Mutating a nanobody against archaemetzincin

The target is archaemetzincin from Haloarcula marismortui: MHVDIVPVGEVSAQVKREASDGLRSVYDCEVSMHEPQSIPAGAYDGDRDQYRAEEFIDLARRVGSGGKNIAITPKDLFYRRRNYVFGLAYLGGSGSVISTYRLQTSSDGGFSNRSAGEIFSQRVRKEVVHEVGHTLGLEHCDNKRCVMNFSPTVRQVDVKEVSLCGSCQRNVL

The starting nanobody, numbered sequentially along its chain, is: QWQLVESGGGLVQAGGSLRLSCTASGFTIKDYSMGWYRQTAGNEREWVALIIDDGKTDYADSVKGRFTISRDNAKNTVYLQMNSLKPEDTAVYYCTATKFRGDSILADYWGQGTPVTVSS

In silico complex, binder last:
């Protein structure tokens, strides 16, 4: 399996590294990192001060090789009536996106030994693995520790593992 | 086999009104977010309106107050009432049906489009 990572906007080296390392580690896949792309002109919604997630997916599919494509952006995303999304993916399709915008938000209501940078890196890795998992046909998992668990808040992202549970792993092998 | 069929497009004078209809077959729209997009020549498709499965609506800024989306699940049909039409509304209008859960798009269906021309 081959995954094309398409940076859109200013994406840090840390984010690029975590995305590629997470995918290789979990899916044992080949990863191509593309040149950064400009924000799609029609994506911005002025009333929301947010960007349409589907426009980033469409861009990633155009830039990528037609296999599995994931856009990564620091811009705040929304989709339909959802006020925001960390990511969006076509189930069993070729396109996905994640946003790092809200992954930087502190949610530490507990006592953690991890630095803010380590927490952010783990959130990036988890979200990338999650959305690519959807493109492989994985639906949301009821196991709260599985990366495929639906996690609409960073607190929920922080409690799950980066890895697939045994059931989800069997579904993609 | 699924299908979305738009109707009601045509030629209208500025300030006039049109009602677009979109009827689904091969699936029930009850569980789908229904929407309208439009495309002018040489440009990317533009979102116009959305109505989710519980009936809540949202509109692009350019059409707020002029366009109204509605759904009739019993007829498996979604409508776009377009009032106070402007030449800038000239486009091919596409009906969409999207089923999603959280951050996953489970189905994304598109109609063939119906042309609307607004003359000055």
């Amino acid at each position: 399996m081959h995954v094309d990572i398409v940076p859109v906007g200013e994406v840090s080296a840390q984010v690029k590294r975590e995305a590629s390392d997470g995918l290789r580690s979990v899916y044992d896949c080949e990863v191509s990192m593309h040149e950064p792309q400009s924000i799609p002109a029609g994506a911005y919604d002025g009333d929301r001060d947010q960007y349409r997630a589907e426009e980033f997916i469409d861009l990633a599919r155009r830039v990528g090789s037609g296999g599995k494509n994931i856009a990564i952006t620091p811009k705040d995303l929304f989709y339909r009536r959802r006020n925001y999304v960390f990511g969006l993916a076509y189930l069993g399709g070729s396109g996905s996106v994640i946003s790092t915008y809200r992954l930087q938000t502190s949610s530490d209501g507990g006592f953690s030994n991890r630095s803010a940078g380590e927490i952010f890196s783990q959130r990036v890795r988890k979200e990338v693995v999650h959305e690519v998992g959807h493109t492989l046909g994985l639906e949301h998992c009821d196991n709260k520790r599985c990366v495929m668990n639906f996690s609409p808040t960073v607190r929920q992202v922080d409690v799950k593992e980066v890895s697939l549970c045994g059931s989800c792993q069997r579904n993609v092998l | 086999q699924w299908q979305l069929v738009e109707s009601g497009g045509g030629l209208v004078q500025a300030g006039g009104s049109l009602r677009l209809s979109c009827t689904a077959s091969g699936f029930t729209i009850k569980d789908y977010s229904m929407g309208w997009y439009r495309q002018t020549a040489g440009n990317e498709r533009e979102w116009v309106a959305l109505i989710i499965d519980d009936g809540k609506t949202d509109y692009a800024d350019s059409v707020k107050g002029r366009f109204t989306i509605s759904r009739d699940n019993a007829k498996n049909t979604v409508y776009l009432q377009m009032n106070s039409l402007k030449p800038e509304d000239t486009a091919v209008y596409y009906c969409t049906a999207t089923k999603f859960r959280g951050d996953s798009i489970l189905a994304d269906y598109w109609g063939q489009g119906t042309p609307v021309t607004v003359s000055s």

Every structure here, and every gain, loss or lack of change, is computed rather than measured.

The first candidate changes binder Asp58 to Ala in CDR2 and Ser104 to Met in CDR3. Asp58 has no stable partner, while Ser104 rests against target His134. The pair is predicted to be neutral, so the starting design remains the parent sequence, on which further mutations are made. The nanobody adopts a different pose, with Ala58 against target Asn171 and Leu173, and Met104 against Arg82 and Phe150. The result therefore says little about either mutation in the original orientation.

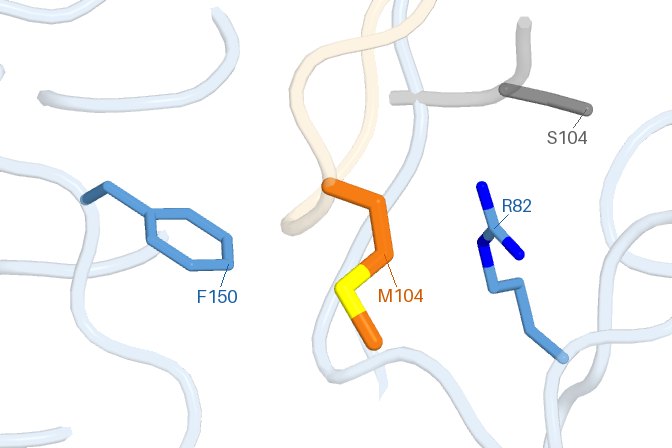
Ser104 to Met near target Arg82 and Phe150, with the old binder laid onto the new pose, the old side chain gray, the new one orange and target residues blue. In every panel, a dashed line is a polar contact in that particular model; some don't hold up in repeat predictions, and the text doesn't count them.

Next, binder Arg101, which forms a salt bridge with target Glu139, becomes Lys. The mutation is predicted to be deleterious and is dropped. No reliable pose emerges. Lysine keeps the charge, so arginine's reach or its forked hydrogen-bonding group may matter.

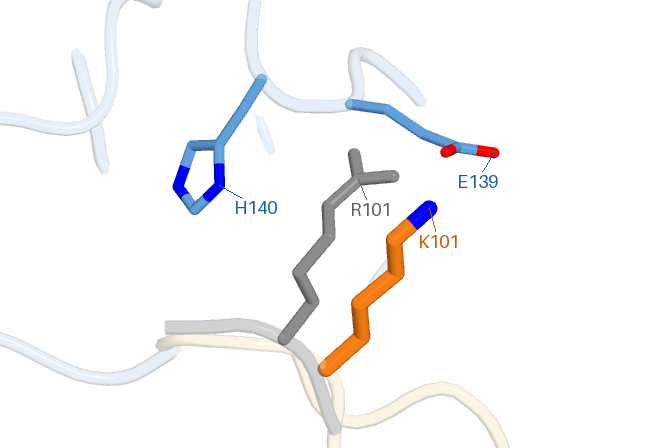
Arg101 to Lys, with target Glu139 and His140.

Binder Asp103 to Val is then combined with Ile105 to Trp. Asp103 hydrogen-bonds to target His130, His134 and His140, while Ile105 contacts Tyr79, Leu88, Ala89 and Tyr90. Both also pair with the target's backbone. The predicted effect is deleterious, and the parent sequence stands. The nanobody cannot be placed with confidence. Tryptophan may be too bulky, but the two effects cannot be separated.

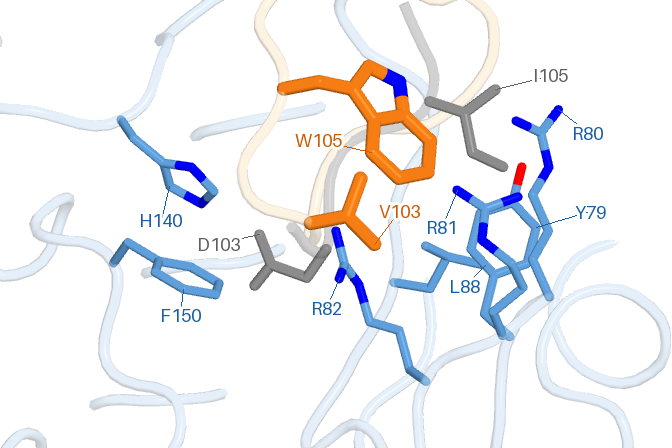
Asp103 to Val and Ile105 to Trp, with target residues including Tyr79, Leu88 and His140.

Binder Phe100 to Tyr adds a hydroxyl to a ring lying against target Tyr79 and Arg80. The mutation is predicted to be deleterious, and it is not kept. The pose is uncertain, leaving no contacts to explain why.

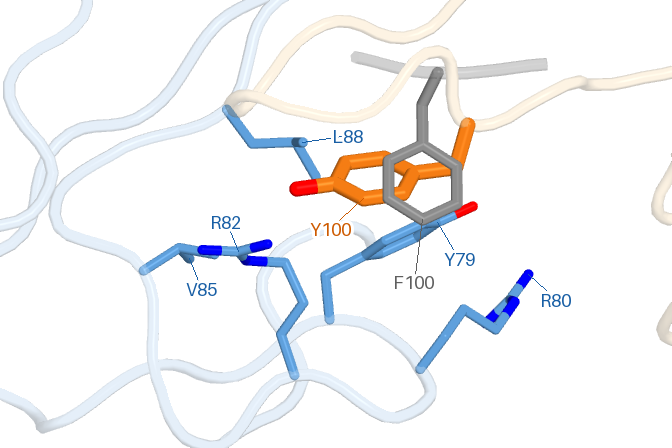
Phe100 to Tyr, with target residues including Tyr79, Arg80 and Leu88.

Another candidate pairs binder Lys56 to Tyr with Ser104 to Met. Lys56 lies against target Arg81, and Ser104 against His134. Together they are predicted to be strongly beneficial, and this becomes the parent sequence. Tyr56 retains the Arg81 contact and hydrogen-bonds to target Arg48, while Met104 reaches across Leu91, His134, Glu139 and His140. Removing a positive charge beside an arginine and covering more surface could both help, though neither mutation can claim the gain alone.

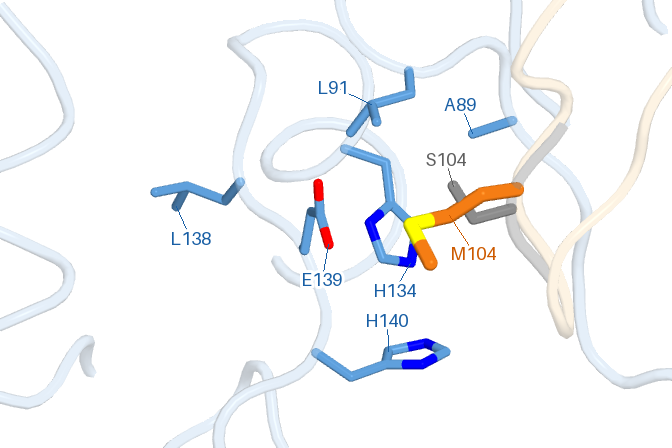
Ser104 to Met among target Leu91, His134, Glu139 and His140.

Binder Asp58 now forms a salt bridge with target Arg52 but also sits near the negatively charged Asp45. Mutating Asp58 to Asn is predicted to be neutral, so Asp stays. Asn58 hydrogen-bonds to target Asp45, and several contacts shift elsewhere. Relief from repulsion may roughly offset the lost salt bridge.

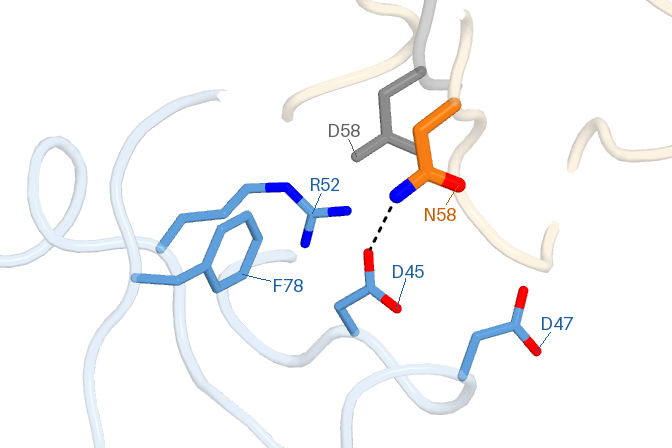
Asp58 to Asn beside target Asp45, Asp47 and Arg52.

The next mutations are binder Tyr56 to Ser and Phe100 to Arg. Tyr56 touches target Arg48 and Arg81, and Phe100 touches Tyr79, Arg80 and Leu88. This combination is predicted to be deleterious and is set aside. Ser56 makes no lasting contact, and Arg100 brings positive charge close to target Arg80 and Arg82. Lost packing, repulsion or both could be responsible.

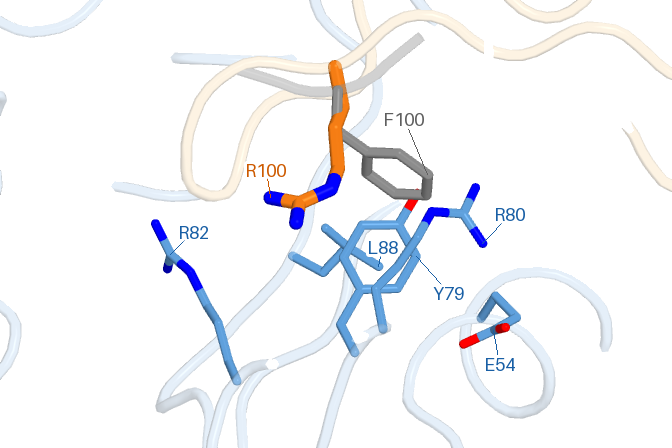
Phe100 to Arg near target Tyr79, Arg80 and Arg82.

Binder Phe100 to Tyr is tried in the current parent sequence, where the ring meets target Tyr79, Arg80 and Leu88. Here it is predicted to be beneficial, and Tyr100 is carried forward. It preserves that packing and adds a hydrogen bond to Glu54 on a target helix. The same mutation was unfavorable before Tyr56 and Met104 arrived, which suggests that the hydroxyl helps only when the surrounding interface positions it suitably.

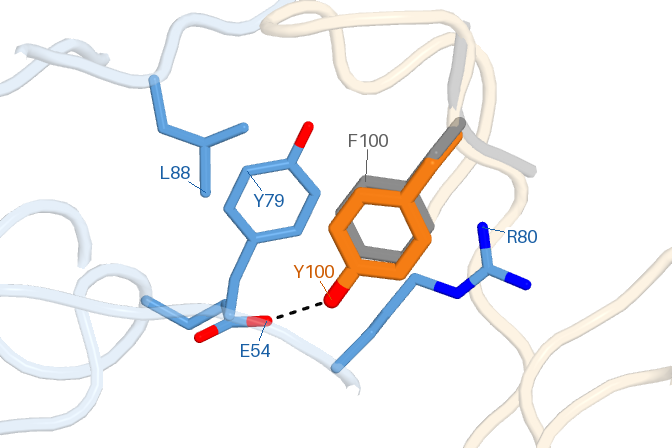
Phe100 to Tyr with target Glu54, Tyr79, Arg80 and Leu88.

In the binder's CDR2, Asp53 to Tyr comes with Asp54 to Glu. These aspartates form salt bridges with target Arg80 and Arg81, respectively. A strongly deleterious effect is predicted, and both aspartates stay. No dependable pose is found. Disturbing the charge pairing with this arginine-rich loop is a plausible cause.

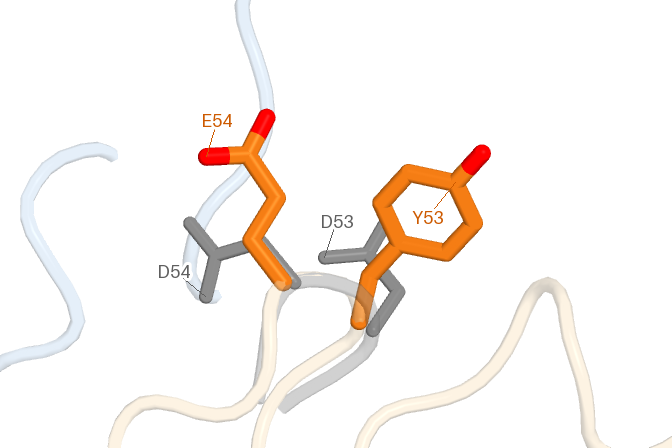
Asp53 to Tyr and Asp54 to Glu, with the old binder laid onto the new pose and no target residue near enough to draw.

Nearby, binder Ile52 leans on target Arg80 and Arg81. Ile52 to Glu is predicted to be neutral, leaving the parent sequence unchanged. Glu52 only grazes the two arginines, so favorable charge may simply compensate for lost packing.

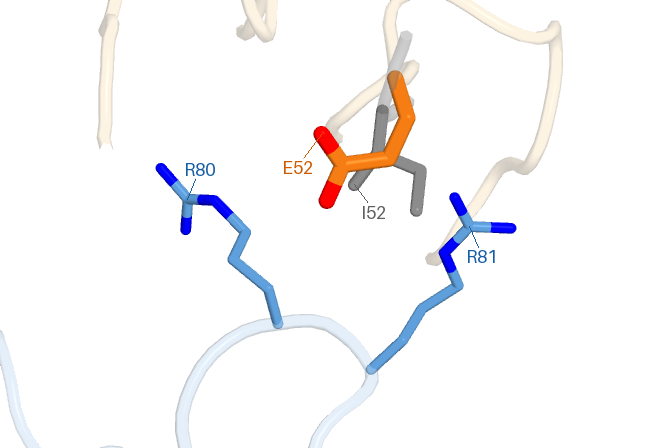
Ile52 to Glu beside target Arg80 and Arg81.

Binder Ser33 to Ile, in CDR1, is tested with Ile105 to Met. Ser33 hydrogen-bonds to target Arg80, and Ile105 sits against the target's strand residues Leu88 and Tyr90. The pair is predicted to be strongly deleterious and is discarded. Ile33 touches Arg80 without the hydrogen bond. Met105 keeps the backbone pairing and extends to target Glu54, while binder Asp108 ends up near the like-charged target Asp58. The lost bond or a poorer CDR3 fit may account for the decline.

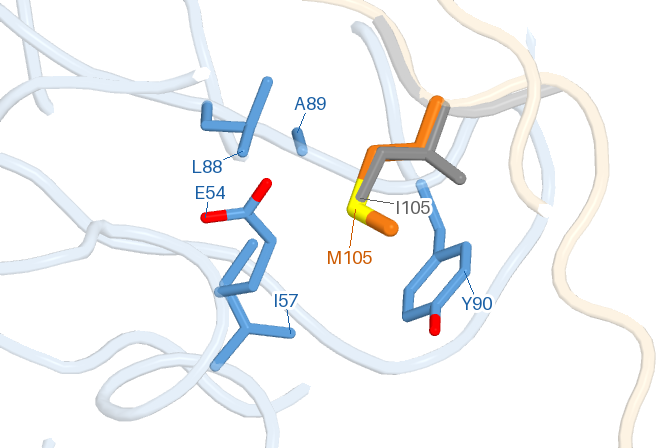
Ile105 to Met with target Glu54, Ile57, Leu88, Ala89 and Tyr90.

Two neighbors in the binder's CDR3 change together next, Tyr100 to Ile and Arg101 to Asn. Tyr100 hydrogen-bonds to target Glu54 and rests against Tyr79, Arg80 and Leu88, while Arg101 forms its salt bridge with target Glu139. The candidate is predicted to be strongly deleterious, so neither mutation is kept. There is no trustworthy pose from which to read new contacts. Losing the aromatic ring, the charge pair or both may leave the loop poorly anchored.

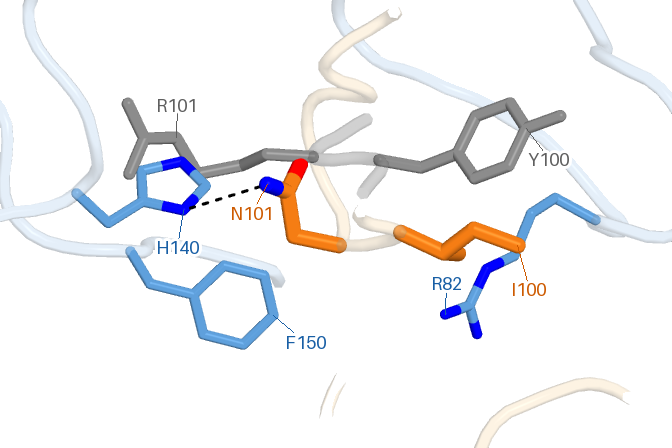
Tyr100 to Ile and Arg101 to Asn with target Arg82, His140 and Phe150, the old binder laid onto the new pose.

A further candidate combines binder Ile52 to Glu with Asp103 to Leu. Ile52 contacts target Arg80 and Arg81, while Asp103 hydrogen-bonds to target His130, His134 and His140 but lies near the like-charged Glu131. The pair is predicted to be beneficial and enters the parent sequence. Glu52 now forms a salt bridge with Arg80. Leu103 settles against target Tyr79, Arg82 and Val85, keeping the backbone hydrogen bond to Ala89. Since Glu52 alone was neutral, Leu103 appears to make the difference, by itself or together with Glu52. It probably trades an awkwardly placed charge for nonpolar packing.

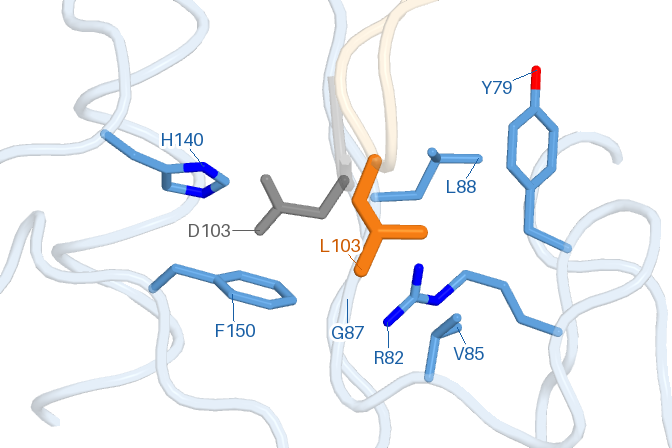
Asp103 to Leu, with target residues including Tyr79, Arg82 and Val85.

Binder Asp54 to Trp is then paired with Leu106 to Val. Asp54 makes a salt bridge with target Arg81, and Leu106 touches target Leu91. These mutations are predicted to be strongly deleterious and are left out. Trp54 lies against Arg80 and Arg81 with no charge to offer, and Val106 still reaches Leu91. Contacts also rearrange elsewhere, including the loss of the salt bridge from binder Lys64 to target Asp47. Removing the negative charge at position 54 is a likely cost, although the shorter valine may contribute.

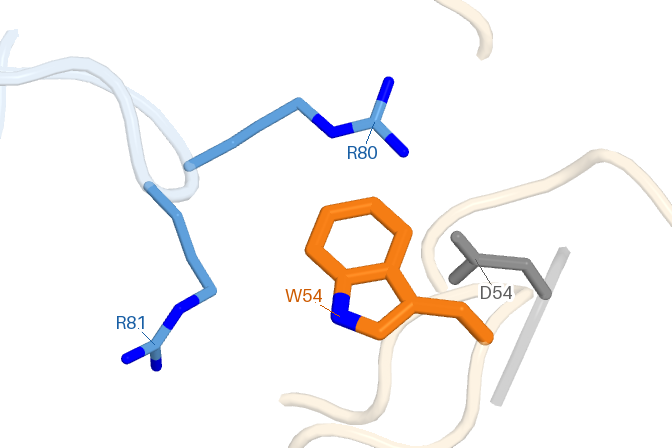
Asp54 to Trp beside target Arg80 and Arg81.

Binder Ile105 to Phe enlarges a residue that contacts target Leu88 and Tyr90 and pairs with the backbone of Ala89 and Leu91. The predicted effect is strongly deleterious, and Ile105 stays. Phe105 keeps those interactions and also reaches target Glu54, Ile57 and Tyr79, while the binder's framework gains contacts and its Leu50 leaves target Arg80. The contacts alone do not explain the decline. The larger ring may push the nanobody into a less favorable fit, so touching more of the target is not necessarily an improvement.

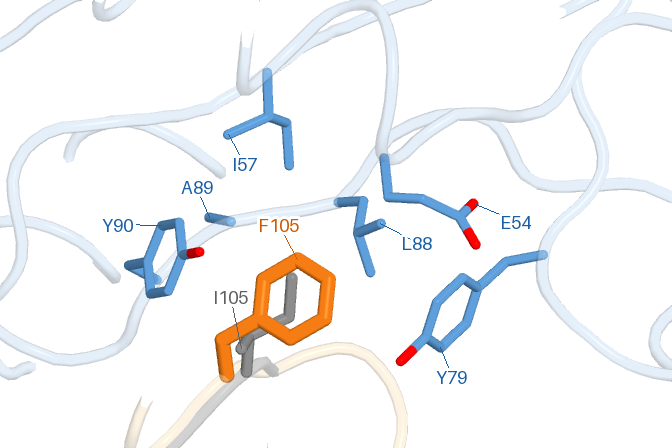
Ile105 to Phe with target Glu54, Ile57, Tyr79, Leu88, Ala89 and Tyr90.

The best design overall carries Ile52 to Glu, Lys56 to Tyr, Phe100 to Tyr, Asp103 to Leu and Ser104 to Met. Together these are predicted to be strongly beneficial relative to the start, and the interface is modelled with confidence. Its sequence is: QWQLVESGGGLVQAGGSLRLSCTASGFTIKDYSMGWYRQTAGNEREWVALIEDDGYTDYADSVKGRFTISRDNAKNTVYLQMNSLKPEDTAVYYCTATKYRGLMILADYWGQGTPVTVSS

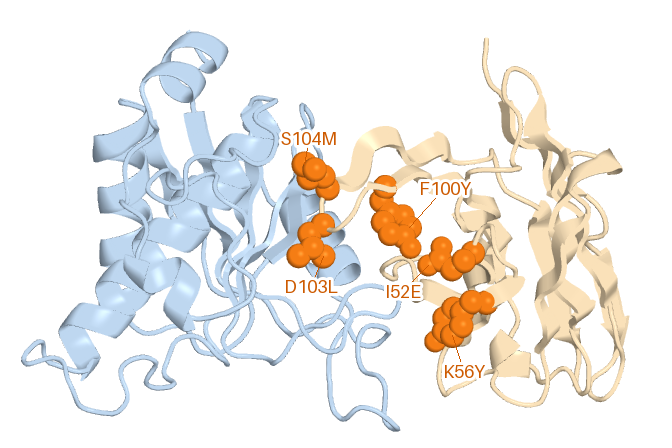
The whole final complex, with the target pale blue, the binder pale orange and the side chains that differ from the start as orange spheres.

Against this target, the predictions favor a CDR3 whose backbone pairs with target Ala89 and Leu91, with nonpolar side chains around that pairing. Binder Leu103 faces target Tyr79 and Val85, Met104 covers target Leu91 and His134, and Ile105 fits against target Leu88 and Tyr90. They also favor Arg at binder position 101, opposite target Glu139, and an aromatic ring at 100. Tyr is preferred there once Tyr56 and Met104 are present, although its hydrogen bond to target Glu54 is absent from the final model. Around target Arg80 and Arg81, the preferred binder surface is acidic, with Glu52, Asp53 and Asp54 accompanied by the ring of Tyr56 and a hydrogen bond from Ser33.

The predictions argue against Lys at binder position 101 and Phe at 105. Less certainly, because these mutations came in pairs, they also disfavor Met or Trp at 105, Arg or Ile at 100, and aromatic rings in place of the aspartates at 53 and 54.